Side-chain substitutions in a minibinder against a Moraxella osloensis MerR regulator

The binder covered a largely helical surface of a MerR family transcriptional regulator from Moraxella osloensis, where hydrophobic side chains lay among polar and charged ones. All structures and binding effects described here came from computation rather than experiment.

Target sequence: MNINEVAKLTELSPRQIRDYEKLGLLQTIQRTDSGYRVFSDTQLQRLKFIKHARDVGFSLAQIEALLALQDNKERSNAQVKALTRNHIDELSDKIHKMHCLHPADGG

Starting minibinder sequence: MSEKEKKEKLKELGEEIIKLTMNFIIRIGEYVNKMRKELKRASGKERRKARKEFLRKFLKADKEYRKKLKELNKKSEEAAQ

This is the structural model for those sequences.
């Protein structure tokens, strides 16, 4: 899967995808003999996660923390529980802020 | 069940919790995207309807997520004993 196909599937620009690679948010990307990037299904799923987390309003630092936890094979369940709880709380806050303009009277 | 098998079970449960959380965030992001697209072309009453539908979908997905997370955390605690 090349960068243009991935960009189409994720609604990210090729520049955004290259930027995420430079930030270390993607695993090692293979290249063709001609030097073009080849994306795996795993890398596509990571990019989908990054895209949707940004749409909700998560920072790159928050996204990086969850991806790092996923990649860390020496993580403890206490670390998993703490980080997922933090992300859930942040998500709830972001959703409530999106609905600050929602009429309180249920109208 | 050996101590090694218990440790491996705990690692699997942790990975499952992370995957569940990431998939939940993806799902909510999809709902946000859909709402934003509808809001671009909507007026007053239609904008209110789009926000209500998003909230309904979010609350349902959040309830399902929290239920599954509670089950996985319980399994993790039991496996640690």
């Amino acid at each position: 899967m090349n960068i243009n196909e991935v960009a189409k599937l994720t609604e990210l620009s090729p520049r955004q995808i290259r930027d995420y690679e430079k930030l270390g948010l993607l695993q090692t990307i293979q290249r063709t003999d001609s030097g073009y990037r080849v994306f795996s299904d795993t890398q596509l799923q990571r990019l989908k996660f990054i895209k949707h987390a940004r749409d909700v309003g998560f920072s790159l630092a928050q996204i990086e923390a969850l991806l790092a936890l996923q990649d860390n094979k020496e993580r403890s369940n206490a670390q998993v529980k703490a980080l997922t709880r933090n992300h859930i709380d942040e998500l709830s806050d972001k959703i409530h802020k999106m609905h600050c303009l929602h009429p309180a009277d249920g109208g | 069940m050996s101590e090694k098998e218990k440790k491996e079970k705990l690692k699997e449960l942790g990975e499952e919790i992370i995957k569940l959380t990431m998939n939940f965030i993806i799902r909510i992001g999809e709902y946000v995207n859909k709402m934003r697209k509808e809001l671009k072309r909507a007026s007053g009453k239609e904008r209110r309807k789009a926000r209500k539908e998003f909230l309904r979908k979010f609350l349902k997905a959040d309830k399902e997520y929290r239920k599954k997370l509670k089950e996985l955390n319980k399994k993790s605690e039991e496996a640690a004993q």

The binder met this surface with two helices. Every substitution was made in the binder, and each candidate was compared with its parent, the best design up to that point.

1. The predicted affinity of the Met22Ile/Leu55Arg candidate came out ahead of the starting design. In the first helix, Ile22 kept methionine's packing against target Phe49 and Leu66 but not Gln70. In the second, Arg55 rested on target Leu101, whereas leucine had only grazed His99. Branched hydrophobic packing or arginine's longer reach may have helped, and both were carried forward.

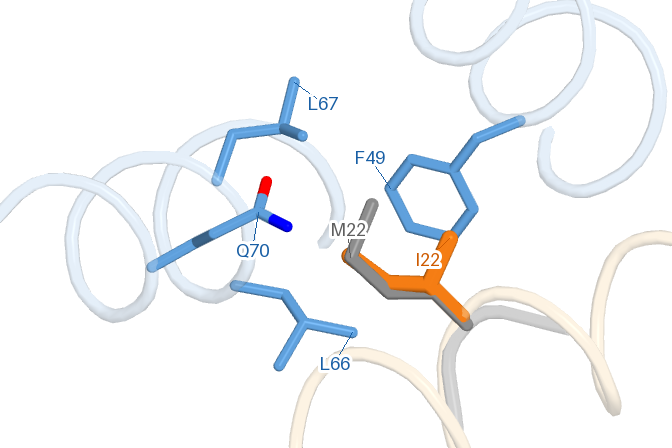
Met22Ile beside target Phe49, Leu66, Leu67 and Gln70, with the old side chain gray, the new one orange and target residues blue. Only one of the repeated predictions is pictured each time, with dashes for its possible hydrogen bonds; the description keeps to bonds found in a majority of the models.

2. With Ile18Leu, Thr21Leu and Asn33Arg in the first helix, predicted affinity decreased sharply. Leu18 lost target Arg75 and Val80, while Leu21 lost Thr84 and scarcely reached Ile88. Arg33 turned a hydrogen bond with target Glu11 into a salt bridge, but the binder shifted, suggesting that the leucines fitted less well than the β-branched originals.

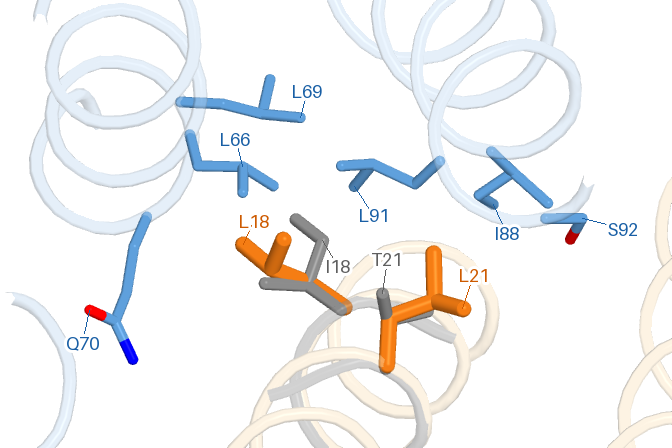
Ile18Leu and Thr21Leu near target Leu66, Leu69, Gln70 and Ile88, with the old binder laid onto the new pose.

3. The Lys19Thr/Ile25Phe/Arg55Tyr candidate looked like a large step backward in predicted binding. Position 19 remained marginal. Phe25 kept target Phe49, Ala53 and Phe58 and added His87, Ile88 and Leu91, while Tyr55 exchanged Leu101 for Ile95, His99 and a hydrogen bond to His96. Binder Ile17 lost target Thr84, so the added aromatic bulk may have disturbed packing elsewhere.

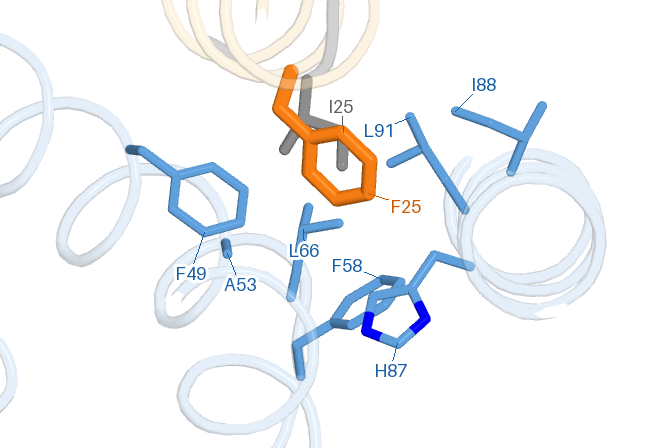
Ile25Phe among target Phe49, Ala53, Phe58, Leu66, His87, Ile88 and Leu91.

4. Ile22Val, Ile25Asn and Arg51Glu were together predicted to be strongly affinity-reducing, although no reliable pose emerged. In the parent, the isoleucines had covered target Phe49, Ala53, Phe58 and Leu66, while Arg51 only skirted His99 and Cys100. Placing a polar amide against that hydrophobic patch was a plausible cause, but no new contacts could be assigned.

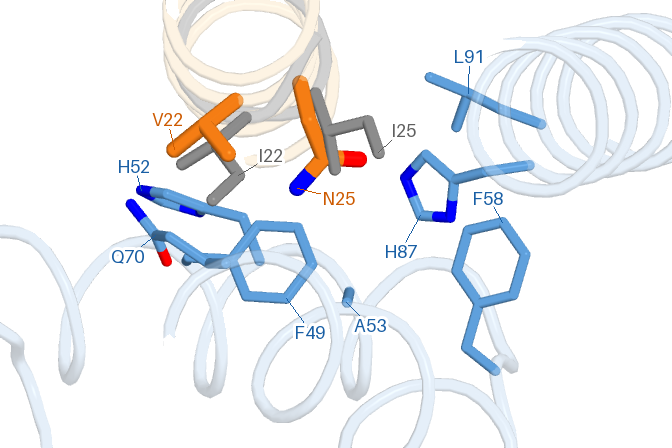
Ile25Asn and Ile22Val near target Phe49, His52, Ala53 and Phe58.

5. The computed verdict on Ile17Tyr, Arg66Ser and Glu77Asp was reduced binding. Tyr17 stayed on target Val80 but traded Thr84 for Lys81. In the second helix, Ser66 gave up arginine's faint contacts, and Asp77 lost glutamate's salt bridge to target Lys81, probably because it was too short.

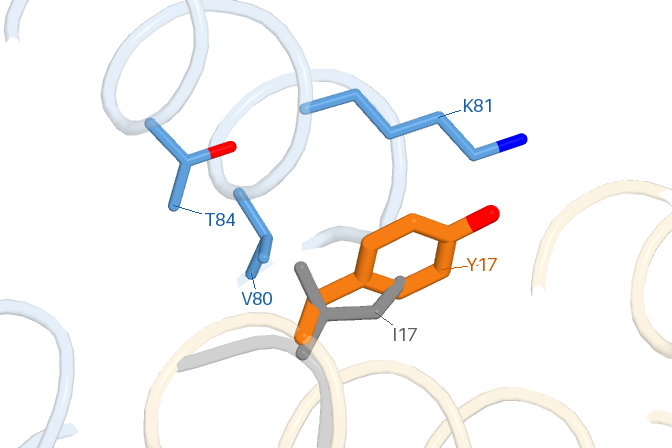
Ile17Tyr beside target Val80, Lys81 and Thr84.

6. Set against the parent, the Phe24Trp/Arg55Val candidate came out far behind in predicted affinity. Trp24 touched the same target residues as phenylalanine, Ile88 and Leu91, while Val55 met His99 instead of Leu101. Binder Ile22 and Ile28 lost target Leu66 and Ile95, respectively, perhaps because the larger ring displaced the first helix.

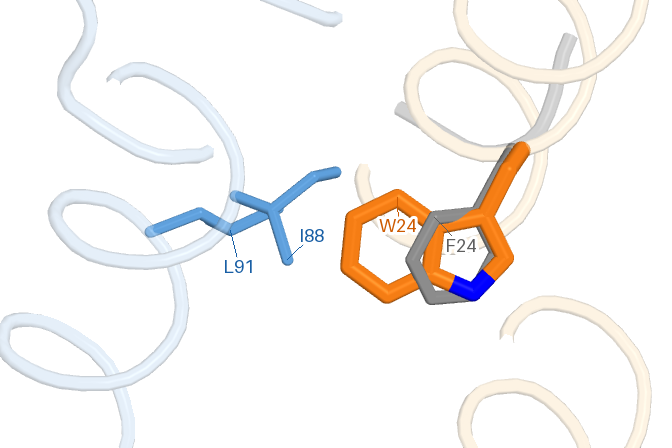
Phe24Trp beside target Ile88 and Leu91.

7. As a result of Thr21Ile and Ile26Arg, modelled affinity fell steeply. Ile21 retained target Thr84 and Ile88, but Arg26 left Phe49 for His52, and neighbouring binder residues lost Thr84 and Leu66. A new salt bridge from binder Arg36 to target Asp55 apparently could not make up for the lost packing.

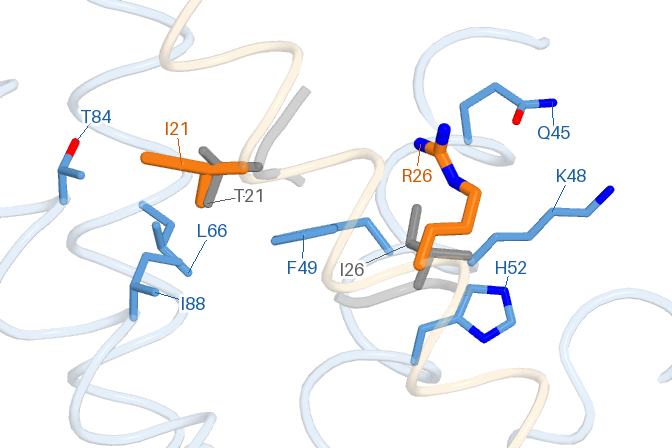
Thr21Ile and Ile26Arg near target Phe49, His52, Thr84 and Ile88.

8. The Leu10Phe/Glu30Gly/Lys37Ser candidate appeared to be a major setback in predicted binding. Phe10 still touched target Asn77 but without the backbone hydrogen bond; conversely, Gly30 kept its backbone bond to target His52 but lost the packing. Ser37 abandoned the salt bridge to target Glu11. Glycine may also have destabilised the first helix.

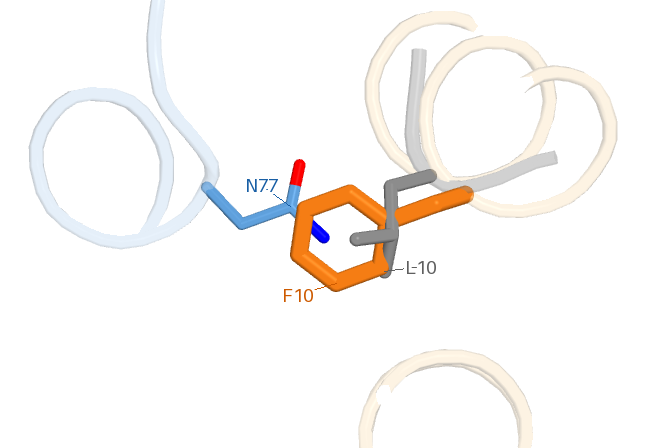
Leu10Phe beside target Asn77.

9. The pair Ile22Arg and Glu77Arg was classed as affinity-reducing in the prediction. Arg22 kept target Phe49 but lost Leu66, bringing a charge to a hydrophobic site. Arg77 replaced the salt bridge to target Lys81 with a close approach of like charges, which was probably repulsive.

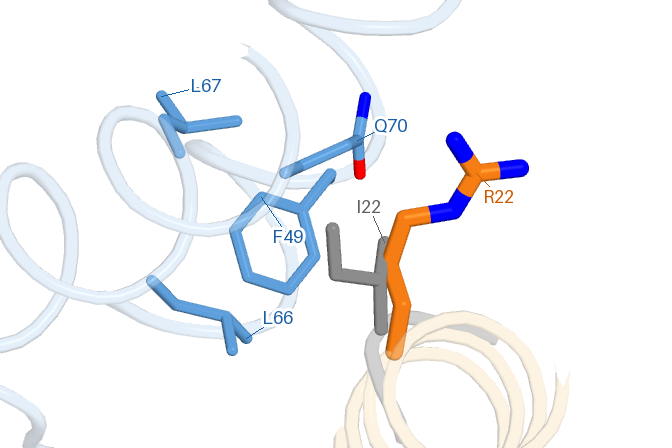
Ile22Arg beside target Phe49, Leu66, Leu67 and Gln70.

10. For Gly14Asn, Phe24Ala and Leu69Trp, the predicted verdict was improved binding. Where glycine had made little contact, Asn14 hydrogen-bonded to target Asn77 and packed against it and Val80. Ala24 largely released target Ile88 and Leu91. Unlike the unengaged leucine, Trp69 reached from the second helix across target Lys81, Thr84, Arg85 and Ile88, hydrogen-bonding to Thr84. These gains seemed to outweigh the lost phenyl ring, and all three substitutions entered the parent.

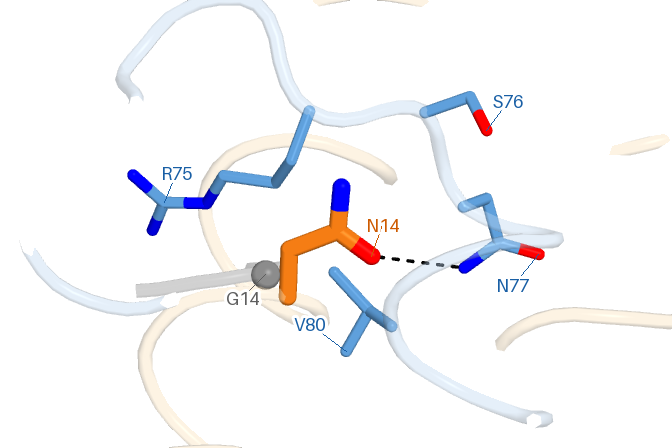
Gly14Asn beside target Arg75, Ser76, Asn77 and Val80.

11. The expected affinity of the Gly29Gln/Arg51Pro candidate fell far behind that of the new parent. Gln29 pressed on target Val56 and Phe58 where glycine had hardly touched the surface, and Pro51 lost a faint contact with target Cys100. The binder shifted, losing packing on target Leu66 and Gln70. Crowding at position 29 or proline's distortion of the second helix could have been responsible.

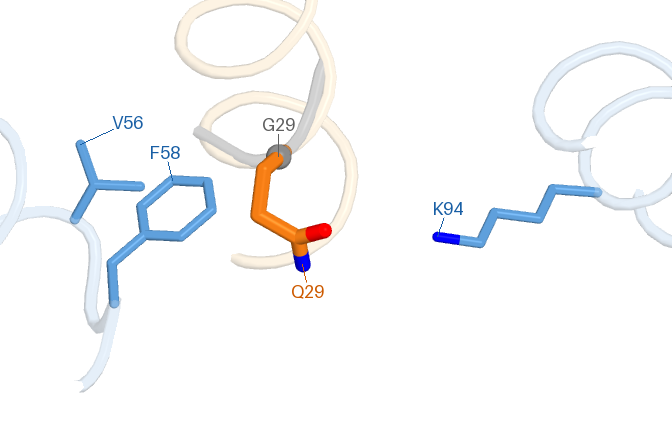
Gly29Gln near target Val56, Phe58 and Lys94, with the old binder laid onto the new pose.

12. Following Glu15Ala, Arg55Tyr and Trp69Asn, predicted affinity decreased. Ala15 lost salt bridges to target Lys73 and Arg75, and Tyr55 settled on target Ile95 and His99 in place of light contact with Cys100 and Leu101. Asn69 only brushed the surface that tryptophan had covered and lacked its hydrogen bond, suggesting that a small amide could not replace the indole.

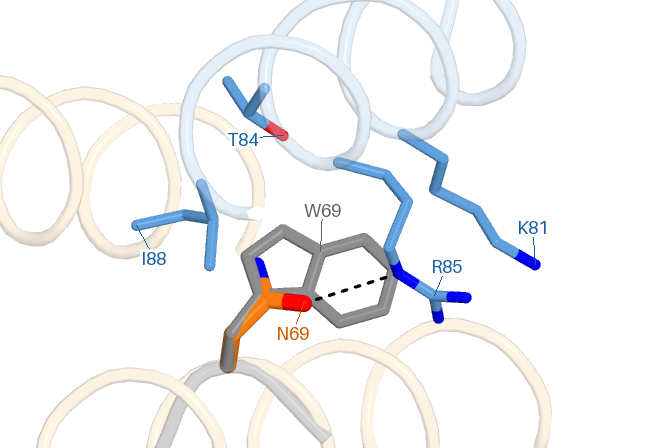
Trp69Asn beside target Lys81, Thr84, Arg85 and Ile88.

13. The Arg55Tyr/Ser76Val candidate looked like a step backward in computed affinity. Tyr55 again lay on target Ile95 and His99, and Val76 packed against target Asn77, which serine had only grazed. However, binder Thr21 lost target Ile88, and Trp69 lost its packing on Thr84. Tyrosine at position 55 had now accompanied several declines, though never as the sole substitution.

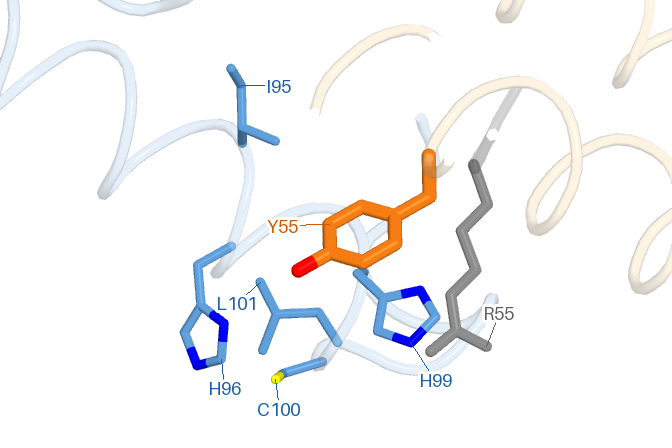
Arg55Tyr beside target Ile95, His96, His99, Cys100 and Leu101.

14. The combination of Arg51Gly and Leu59Glu was classified as affinity-reducing by computation. Gly51 lost a slight contact with target Cys100, and position 59 moved from grazing target His96 to grazing His99. These small changes did not explain the result, although glycine might have loosened the second helix.

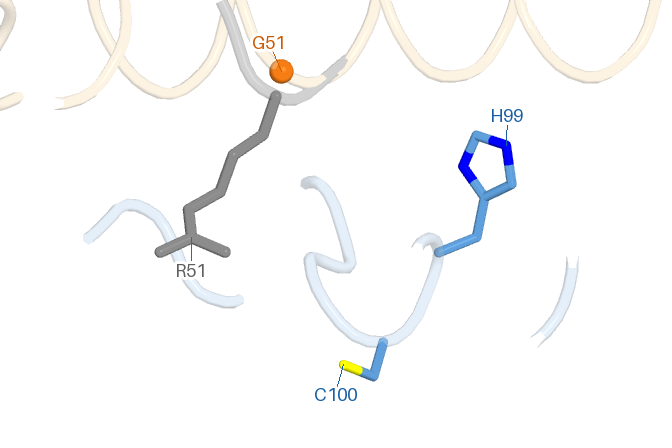
Arg51Gly near target His99 and Cys100.

15. The modelled verdict on Asn14Thr and Glu15Val was essentially unchanged binding, and the parent was retained. Thr14 reproduced asparagine's hydrogen bond to target Asn77 and its packing on Asn77 and Val80. Val15 lost the salt bridges to target Lys73 and Arg75, which suggested that they were dispensable or offset by new Asn77 contacts from binder Leu10 and Ser76.

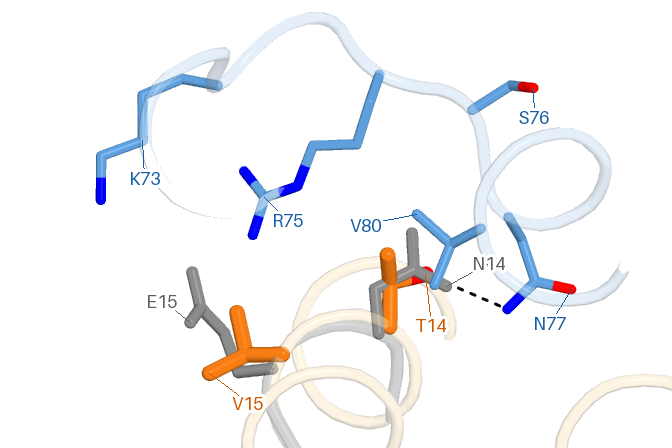
Asn14Thr and Glu15Val near target Lys73, Arg75, Ser76, Asn77 and Val80.

16. Relative to the parent, the Leu10Tyr/Asp62Ser/Arg66Lys candidate came out far behind in predicted affinity. Tyr10 turned a slight contact with target Asn77 into packing and a hydrogen bond. Ser62 still bonded to target Ser92 but no longer packed on it or Ile95, and Lys66 exchanged a salt bridge with target Asp89 for packing on Ile88 and Ser92. The second-helix losses probably outweighed the gains.

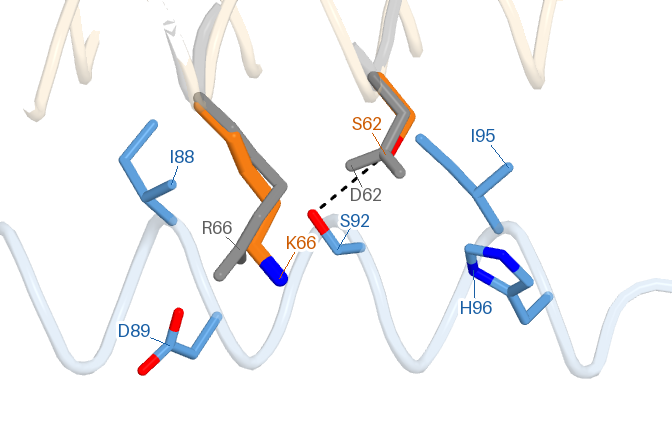
Asp62Ser and Arg66Lys near target Ile88, Asp89, Ser92, Ile95 and His96.

17. With Asn14Ser and Trp69Leu, expected affinity declined. Ser14 kept the hydrogen bond to target Asn77 and the contact with Val80, but no longer packed on Asn77. Leu69 retained only target Ile88, giving up Lys81, Thr84 and Arg85. As with asparagine at position 69, the smaller side chain appeared unable to span the site.

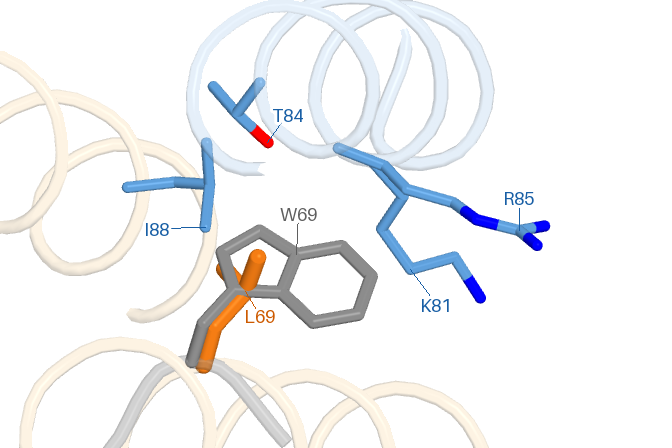
Trp69Leu beside target Lys81, Thr84, Arg85 and Ile88.

18. The Lys11Glu/Ile28Val candidate looked like an improvement in predicted binding. Lysine had made no lasting contact, whereas Glu11, early in the first helix, formed a salt bridge with target Arg75. Val28 preserved isoleucine's packing on target Val56, Leu91 and Ile95. Charge complementarity was the likelier explanation, though it was not isolated, and both substitutions were kept.

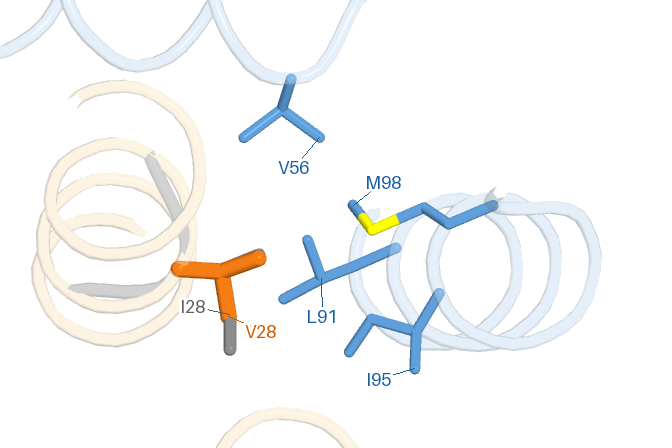
Ile28Val beside target Val56, Leu91, Ile95 and Met98.

This last candidate was the best overall, combining Lys11Glu, Gly14Asn, Met22Ile, Phe24Ala, Ile28Val, Leu55Arg and Leu69Trp. Its interface was modelled with confidence, and its predicted binding was far better than that of the starting design.

Final minibinder sequence: MSEKEKKEKLEELNEEIIKLTINAIIRVGEYVNKMRKELKRASGKERRKARKEFRRKFLKADKEYRKKWKELNKKSEEAAQ

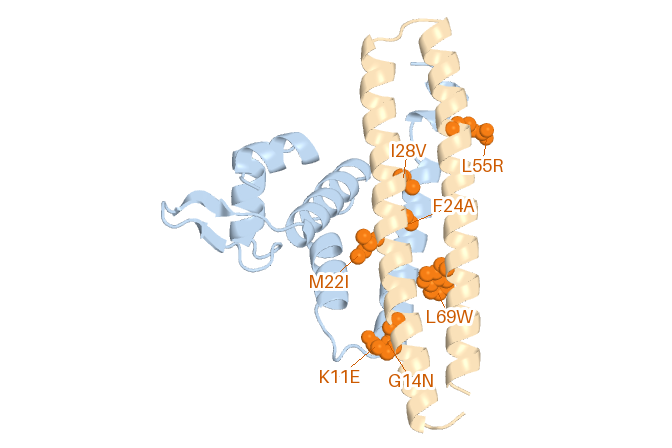
The final complex, with the target pale blue, the binder pale orange and side chains that differ from the start shown as orange spheres.

Because substitutions were always made together, preferences at single positions remained inferences. Along the first helix, the predictions favored compact β-branched side chains: isoleucines at 17, 18, 22, 25 and 26, with Thr21 and Val28, covering target Phe49, Phe58, Leu66, Val80, Thr84 and Leu91. On the second helix, they favored a broad tryptophan at 69 across target Lys81, Thr84, Arg85 and Ile88, with Asp62 at target Ser92 and Arg55 at target Leu101. Around this core, they favored asparagine or threonine at binder position 14 to hydrogen-bond with target Asn77, glutamate at 11 facing target Arg75, and Asn33 and Lys37 facing target Glu11.

The predictions disfavored candidates with added bulk at binder positions 21, 24, 25 or 29, polar or charged residues on the Phe49 patch of the target, a positive charge beside target Lys81, or new glycines and prolines within the helices. Additional contacts were often insufficient when established packing was lost.